# Antibody contacts on a DUF982 domain

The site on this DUF982 domain-containing protein from Alphaproteobacteria poses a mixed chemical problem. An acidic side chain sits among hydrophobic ones where a helix gives way to a loop, so a binder must cover nonpolar surface while finding partners for the charge and for exposed backbone groups.

Target sequence: MIEVNWGETITLYAPKYKKIEHFRTIEKAQYWLRCKWPEMTAQRSEALLKTQLAMDCLIPVGEAKNAFITAAHAAGYSTRTAT

Starting antibody Fv: VH: DVQLQESGPSLVKPSQTLSLTCSVTGDSDPLNSWSWIRKFPGNRLEYMGYVHYADITNYNPSLKSRISITRDTSKNQYYLDLNSVTTEDTATYYCANKGIIYWGQGTLVTVSA VL: DIVLTQSPATLSVTPGNSVSLSCRASQSISDNLHWYQQKSHESPRLLIKYASTLESGIPSRFSGSGSGTDFTLSINSVETEDFGMYFCQQANTFPLTFGGGTKLEIK

The predicted pose of the binder on its target:
């Protein structure tokens, strides 16, 4: 299966979770939002919606990426982007 | 395998409501979104709108309040209602699954007195 | 609405030769451009997502390139099964819009 690459890697880090995780694709981000997310926030729900719509070719990939970053910040992660 | 079948009337009179059903088999992801698209004579495609798994919809502004897209997940069916049709609504109507990735065969609807 | 202009309207090619189909957007859409194939009496089939990502199950002779306003679908060594209509579609700005299509036909 070919996953949709958002063109850069988003790295999530927070000391309280003691984990660094790298996200290059919409599909990985959505899996984490669904199955491994630390808090059930409104920002998580928005990111789930936007990642699904992007995977469905209905919205820009950048919109899903931005919603994921917003959800990460709301859950207490710092983020870094690198190509 | 996802398969989609459009059904409904092939002839509708002006000013009436065009109602179509999309029946889906072989689905798949509970986070899906569902679209309706139409192709006019002359091969012009128009995106009509979608409904997604949380019942949030987004409609083409050109259709404004004439369009309604709804779903019945217990029957795995998705519906298009287009109010107050005119002859300019004559087109082949397609439903699509996973946004616009998997398309049905299309059904021709003619609006004529 | 974002207008997508496809050219040429018709492209005649001998099987085995390579072709390129153009889609130009009226404003920048970044890489939010998808390509579809529709053969006679068939449903449209997604080929390329986000300008260059090949959809699963699509032959590797298909490729996409471009960003911003100018996009190209390329078919290396066209096969007889490739003849039909090709549409581009943008997902940058709602409502989603489609190009007018390019008919690929046997020369």
């Amino acid at each position: 299966m070919i996953e949709v690459n958002w063109g850069e890697t988003i790295t999530l880090y927070a000391p309280k979770y003691k984990k660094i995780e790298h996200f290059r694709t919409i599909e990985k981000a959505q899996y984490w939002l669904r199955c491994k997310w630390p808090e059930m926030t409104a920002q998580r729900s928005e990111a789930l919606l936007k990642t699904q719509l992007a995977m469905d070719c209905l919205i820009p990939v950048g919109e899903a990426k931005n919603a994921f970053i917003t959800a990460a910040h709301a859950a207490g992660y710092s983020t870094r982007t690198a190509t | 395998d996802v398969q989609l079948q459009e059904s409904g009337p092939s002839l509708v009179k002006p000013s009436q409501t065009l109602s179509l059903t999309c029946s889906v088999t072989g689905d798949s992801d509970p986070l899906n979104s569902w679209s309706w698209i139409r192709k006019f004579p002359g091969n012009r495609l128009e995106y009509m709108g979608y409904v997604h798994y949380a019942d949030i919809t987004n409609y083409n502004p050109s259709l404004k309040s004439r369009i309604s897209i709804t779903r019945d997940t217990s029957k795995n069916q998705y519906y298009l209602d287009l109010n107050s049709v005119t002859t300019e609504d004559t087109a082949t109507y397609y439903c699509a699954n996973k946004g616009i990735i998997y398309w049905g065969q299309g059904t021709l609807v003619t609006v004529s007195a | 609405d974002i207008v997508l202009t496809q050219s040429p309207a018709t492209l005649s090619v001998t099987p085995g030769n390579s072709v390129s189909l153009s889609c130009r957007a009226s404003q920048s859409i970044s890489d939010n451009l998808h390509w579809y194939q529709q053969k006679s009496h068939e449903s449209p089939r997604l080929l390329i997502k986000y300008a260059s990502t090949l959809e699963s199950g699509i032959p590797s002779r298909f490729s996409g390139s471009g960003s911003g306003t100018d996009f190209t679908l390329s078919i290396n060594s066209v096969e007889t099964e490739d003849f039909g209509m090709y549409f581009c579609q943008q997902a940058n700005t709602f409502p989603l819009t489609f190009g007018g299509g390019t008919k690929l036909e046997i020369k």

Every structure and outcome here comes from prediction, and none from experiment. H: and L: mark the antibody's heavy and light chains, and unprefixed residues belong to the target. Numbering runs sequentially along each chain.

Initially, the heavy chain meets helical L49, Q52, L53 and D56 and the adjoining C57 and L58. The light chain covers the loop from C57 to V61, along with A54, I2 and V4. Each mutant is built on and compared with the working design, the best one so far.

## 1. H:D29N

H:D29, in CDR-H1, has no consistent contact with the target. Replacing its carboxylate with an amide is predicted to be neutral, and the working design stays. The asparagine only grazes Q52, while L:K49 picks up V4. This peripheral charge appears to matter little.

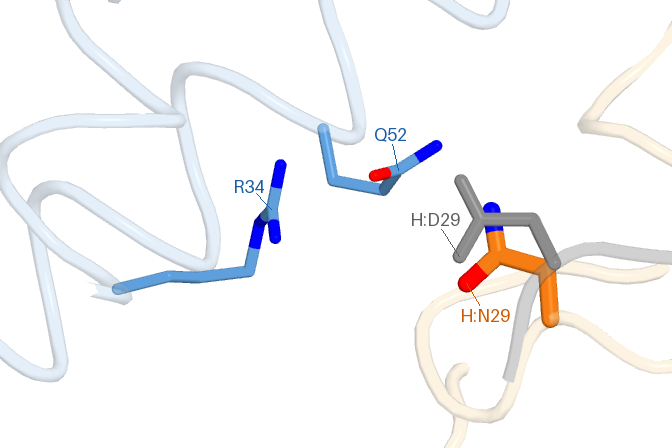
H:D29N near R34 and Q52, with the old side chain gray, the new one orange and target residues blue. The close-ups each come from a single predicted structure, whose polar contacts are dashed; the text goes by what most predictions agree on, which may be fewer bonds.

## 2. H:I100W + H:I101F + L:Y50I

In CDR-H3, H:I100 rests against L58, and H:I101 against D56 and C57. L:Y50, in CDR-L2, covers V4, A54 and V61 and hydrogen-bonds to the backbone of A54 and I59.

The modelled interaction gets weaker, and the mutant is dropped. No reliable binding arrangement emerges. Isoleucine cannot reproduce the tyrosine's hydroxyl bonds, and the new aromatics may crowd CDR-H3, but these effects cannot be separated.

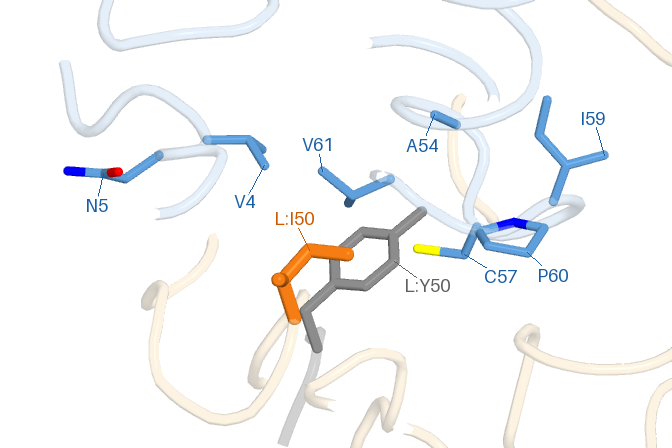
L:Y50I with target residues V4, N5, A54, C57, I59, P60 and V61.

## 3. H:S35I + L:K49T

H:S35, in CDR-H1, brushes L58, and the framework residue L:K49 lies against C57. The pair is predicted to be strongly deleterious and is discarded. The complex is too uncertain to read contacts from. Threonine may be too short to reach C57, or isoleucine too bulky for the serine's place.

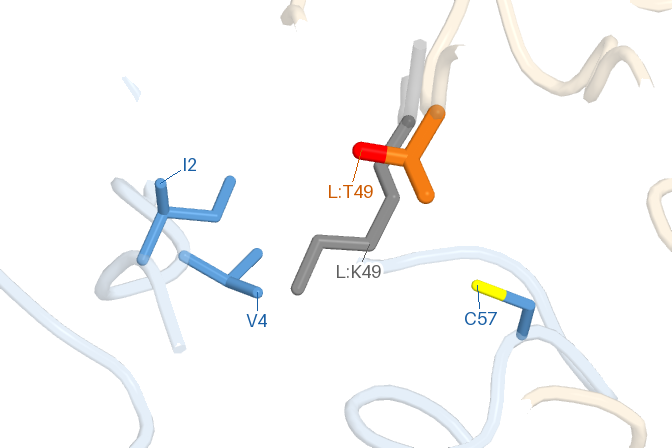
L:K49T with target residues I2, V4 and C57.

## 4. H:D29H + H:I100L + L:T53I

H:D29 has no stable partner, H:I100 contacts L58, and L:T53 in CDR-L2 touches I2. Together the changes make the modelled interaction much weaker, so none is kept. The antibody's placement becomes uncertain. Leucine's different branching could disturb the fit at L58, though either accompanying change could also be responsible.

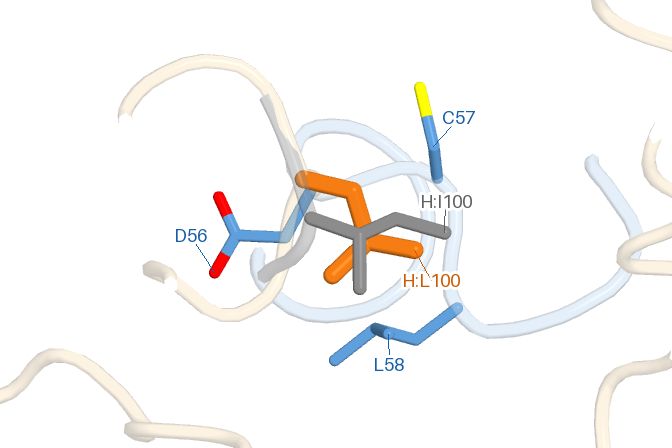
H:I100L laid onto the earlier design's pose, with D56, C57 and L58.

## 5. H:L31I + H:Y50A + L:Y50D

H:L31, in CDR-H1, leans on Q52. H:Y50, in CDR-H2, covers L53 and L58, while L:Y50 combines hydrophobic contact with its bonds to the A54 and I59 backbone.

This mutant is predicted to be very harmful and is set aside. It yields no dependable model of the complex. Removing both rings plausibly uncovers nonpolar surface, and aspartate is a poor match for V4 and V61, although no change is tested alone.

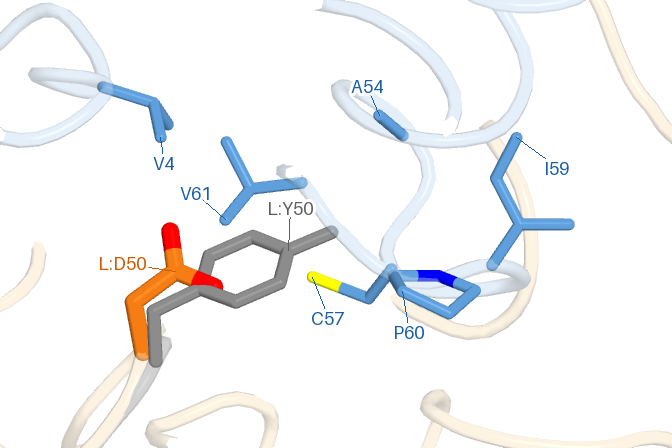
L:Y50D laid onto the earlier design's pose, with V4, A54, C57, I59, P60 and V61.

## 6. H:G99Y + L:A91V

H:G99, in CDR-H3, lightly touches D56 and L58, and L:A91 in CDR-L3 meets I59. Enlarging both is predicted to be harmful, leaving the working design in place. The new contacts cannot be assigned with confidence. One or both positions may lack room for a larger residue.

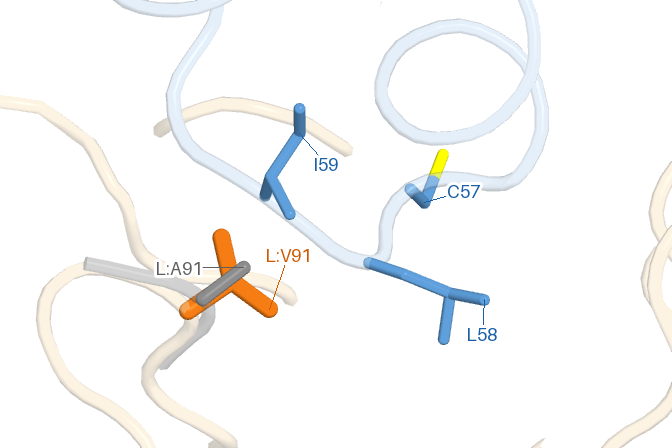
L:A91V with target residues C57, L58 and I59.

## 7. H:A54L + L:E55M

Neither H:A54 in CDR-H2 nor L:E55 in CDR-L2 holds a steady target contact. The pair is predicted to be beneficial and becomes the working design.

H:L54 still has no regular partner, L:M55 skims I2, and L:K49 gains V4. Replacing a charge with a nonpolar side chain may suit the surroundings of I2. However, the V4 contact also appears in the neutral first mutant, so the contacts explain little, and neither change can take sole credit.

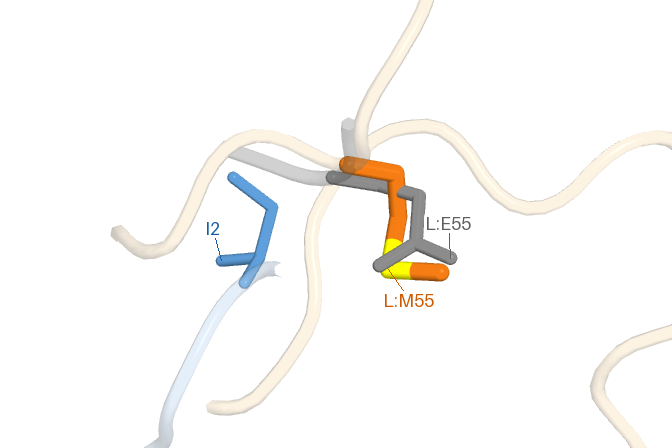
L:E55M beside target residue I2.

## 8. H:H52N

H:H52, in CDR-H2, lies across L49 and L53. Asparagine here is predicted to be harmless but no improvement, and it is not adopted.

The smaller side chain keeps only a glancing contact with L49. H:I100 gains a backbone-to-backbone hydrogen bond with D56, while H:S33 loses a bond to D56 and L:K49 leaves V4. These shifts may roughly cancel, and the histidine ring seems dispensable.

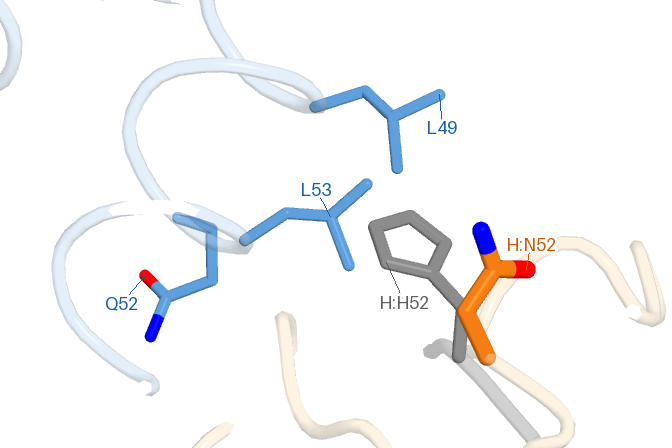
H:H52N with target residues L49, Q52 and L53.

## 9. H:L31F + H:S33H

In the working design, H:L31 now rests against R34. Its CDR-H1 neighbor H:S33 hydrogen-bonds to D56, including through a backbone contact. With both enlarged, the modelled interaction gets far weaker, and the mutant is rejected.

The backbone of H:F31 bonds to Q52, and H:H33 touches Q52, L53 and L58 while retaining a bond to D56. Elsewhere, H:H52 loses L53 and H:I100 loses C57 and L58. The added bulk probably makes its new contacts at the expense of more valuable ones.

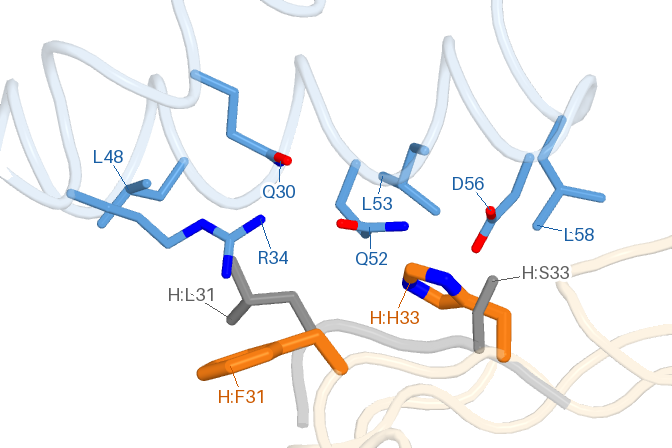
H:S33H and H:L31F with Q30, R34, L48, Q52, L53, D56 and L58.

## 10. H:G99L

This change alone places a branched hydrophobic side chain where H:G99 just reaches D56 and L58. It is predicted to be severely deleterious, so glycine stays. No trustworthy arrangement of the complex results. The loop may pass too close to the target for a side chain, or need a backbone shape that glycine allows.

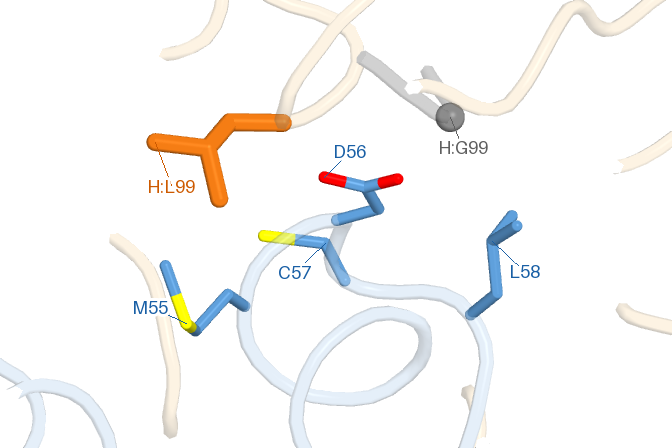
H:G99L laid onto the earlier design's pose, with M55, D56, C57 and L58.

## 11. H:G99Q

The same glycine beside D56 and L58 becomes flexible, polar glutamine. The modelled interaction again gets much weaker, and the change is discarded. The binding geometry is unresolved. Since polar and nonpolar replacements both fare badly, as does the mutant containing tyrosine, size or backbone freedom is a likelier constraint than polarity.

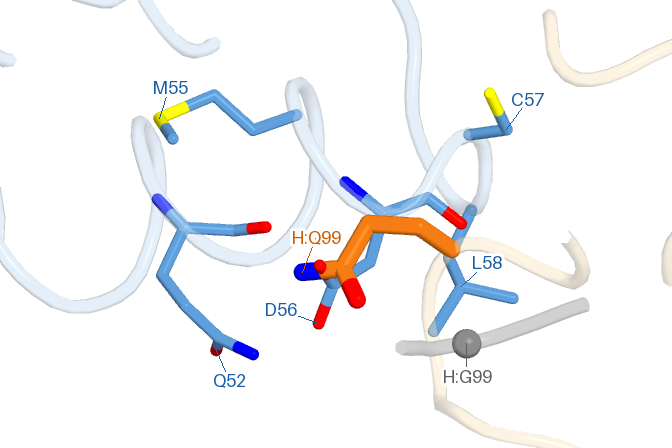
H:G99Q laid onto the earlier design's pose, with Q52, M55, D56, C57 and L58.

## 12. H:I100V

H:I100 sits against C57 and L58, and valine shortens it by one carbon while keeping its beta branch. The change is predicted to be helpful and joins the working design.

H:V100 retains both contacts and adds a backbone-to-backbone hydrogen bond with D56. A smaller side chain probably lets the main chains approach more easily. That would also fit the poorer mutants carrying tryptophan or leucine here, although both include other changes.

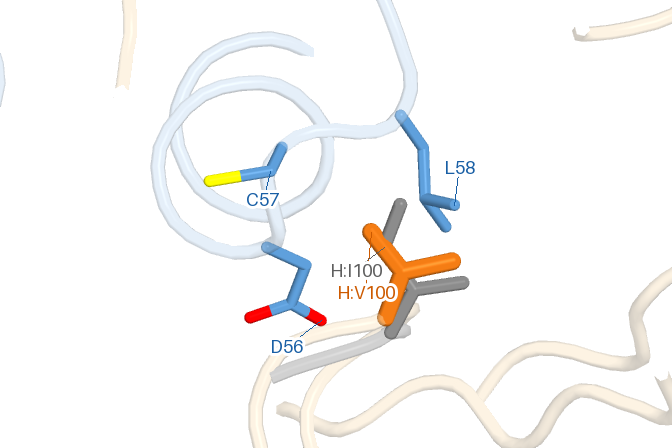
H:I100V with target residues D56, C57 and L58.

## 13. H:V100P

H:V100 touches C57 and L58 and bonds to the D56 backbone. Proline is predicted to be deleterious, so valine remains.

The nonpolar contacts survive, but the backbone bond disappears, consistent with proline's lack of an amide hydrogen. Also lost are the H:S33 backbone bond to D56, the H:K98 salt bridge to D56 and the L:H34 bond to the C57 backbone. L:K49 and L:Q89 gain bonds to the M55 and C57 backbone, respectively, and L:A91 reaches L58, apparently without compensating. Small size alone seems insufficient here.

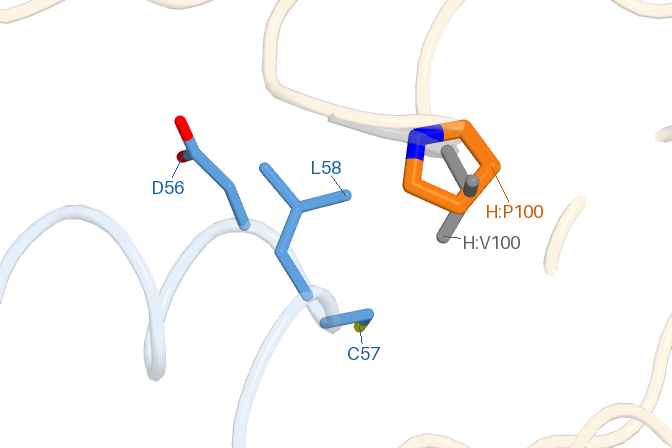
H:V100P with target residues D56, C57 and L58.

## 14. H:L31F + H:G99Q + H:I101Q

H:L31 now only brushes R34 and Q52, H:G99 skims D56 and L58, and H:I101 contacts C57. The combination is predicted to be highly harmful and is not retained. Its placement on the target is unreliable. H:G99Q is damaging alone and could account for the result, so little is learned about the other changes.

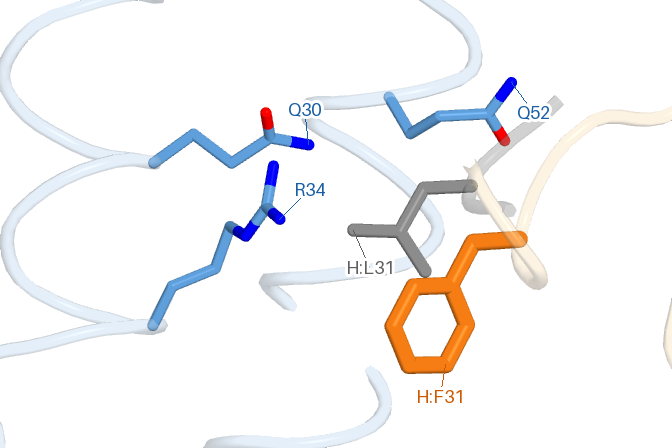
H:L31F laid onto the earlier design's pose, with Q30, R34 and Q52.

## 15. H:N32S + H:H52N + H:K98R

H:N32, in CDR-H1, lightly contacts Q52 and D56. H:H52 covers L49 and L53, and H:K98 in CDR-H3 forms a salt bridge with D56. The modelled interaction gets stronger, and all three changes are carried forward.

H:S32 keeps the same light contacts, and H:N52 merely grazes L49. H:R98 preserves the salt bridge and adds a hydrogen bond to the M55 backbone, as its broad guanidinium group is well suited to do. Arginine is a plausible source of the gain, especially as H:H52N was neutral earlier, but it is not isolated.

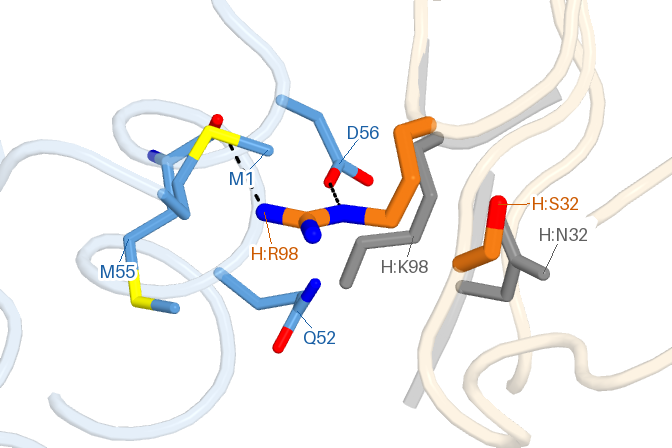
H:K98R and H:N32S with target residues M1, Q52, M55 and D56.

## 16. H:I101L + H:Y102V + L:L96S

H:I101 lies against C57, the adjacent H:Y102 against M1, and L:L96 in CDR-L3 against L58. The modelled interaction becomes far weaker, and the working design stands. No credible complex is obtained. Valine and serine both shorten side chains that cover hydrophobic residues, a likely cost, though the individual contributions are unknown.

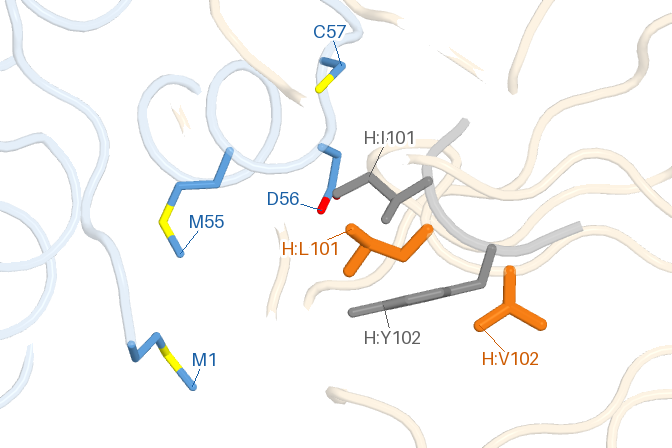
H:I101L and H:Y102V laid onto the earlier design's pose, with M1, M55, D56 and C57.

## The resulting design

The best design is mutant 15, carrying H:N32S + H:H52N + H:A54L + H:K98R + H:I100V + L:E55M. Its predicted binding is far better than that of the starting Fv, and its interface is modelled with moderate confidence.

Final sequence: VH: DVQLQESGPSLVKPSQTLSLTCSVTGDSDPLSSWSWIRKFPGNRLEYMGYVNYLDITNYNPSLKSRISITRDTSKNQYYLDLNSVTTEDTATYYCANRGVIYWGQGTLVTVSA VL: DIVLTQSPATLSVTPGNSVSLSCRASQSISDNLHWYQQKSHESPRLLIKYASTLMSGIPSRFSGSGSGTDFTLSINSVETEDFGMYFCQQANTFPLTFGGGTKLEIK

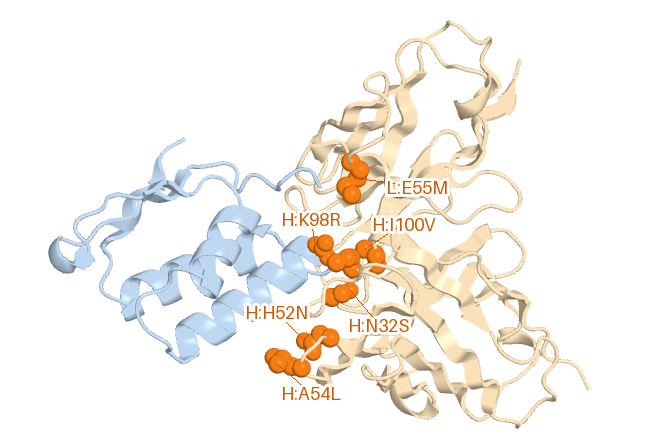
The whole final complex, with the target pale blue, the binder pale orange and side chains that differ from the start as orange spheres.

## What this target wants

The predictions favor a close fit around D56, C57 and L58. For D56, they favor small, polar H:S33 and a positive charge at H:98, where arginine also reaches the M55 backbone. They prefer glycine at H:99 and compact valine at H:100, whose backbone can bond to D56.

Around this center, the favored design keeps aromatic and aliphatic cover: H:Y50 over L53 and L58, L:L96 on L58, H:I101 on C57, H:Y102 on M1, and H:L31 and H:Y53 on Q52. L:Y50 covers V4, C57 and V61 while bonding to the A54 and I59 backbone. L:K49, L:H34 and L:N32 supply hydrogen bonds to the backbone of I2, C57 and V61, respectively. Support for these residues comes from modelled contacts and combined changes, so their individual importance is less certain.

H:29 and H:52 appear to tolerate asparagine. The predictions argue most directly against leucine or glutamine at H:99 and proline at H:100. More tentatively, they disfavor added bulk at H:31 and H:33 together, and stripping the side chains that cover the target's hydrophobic surface.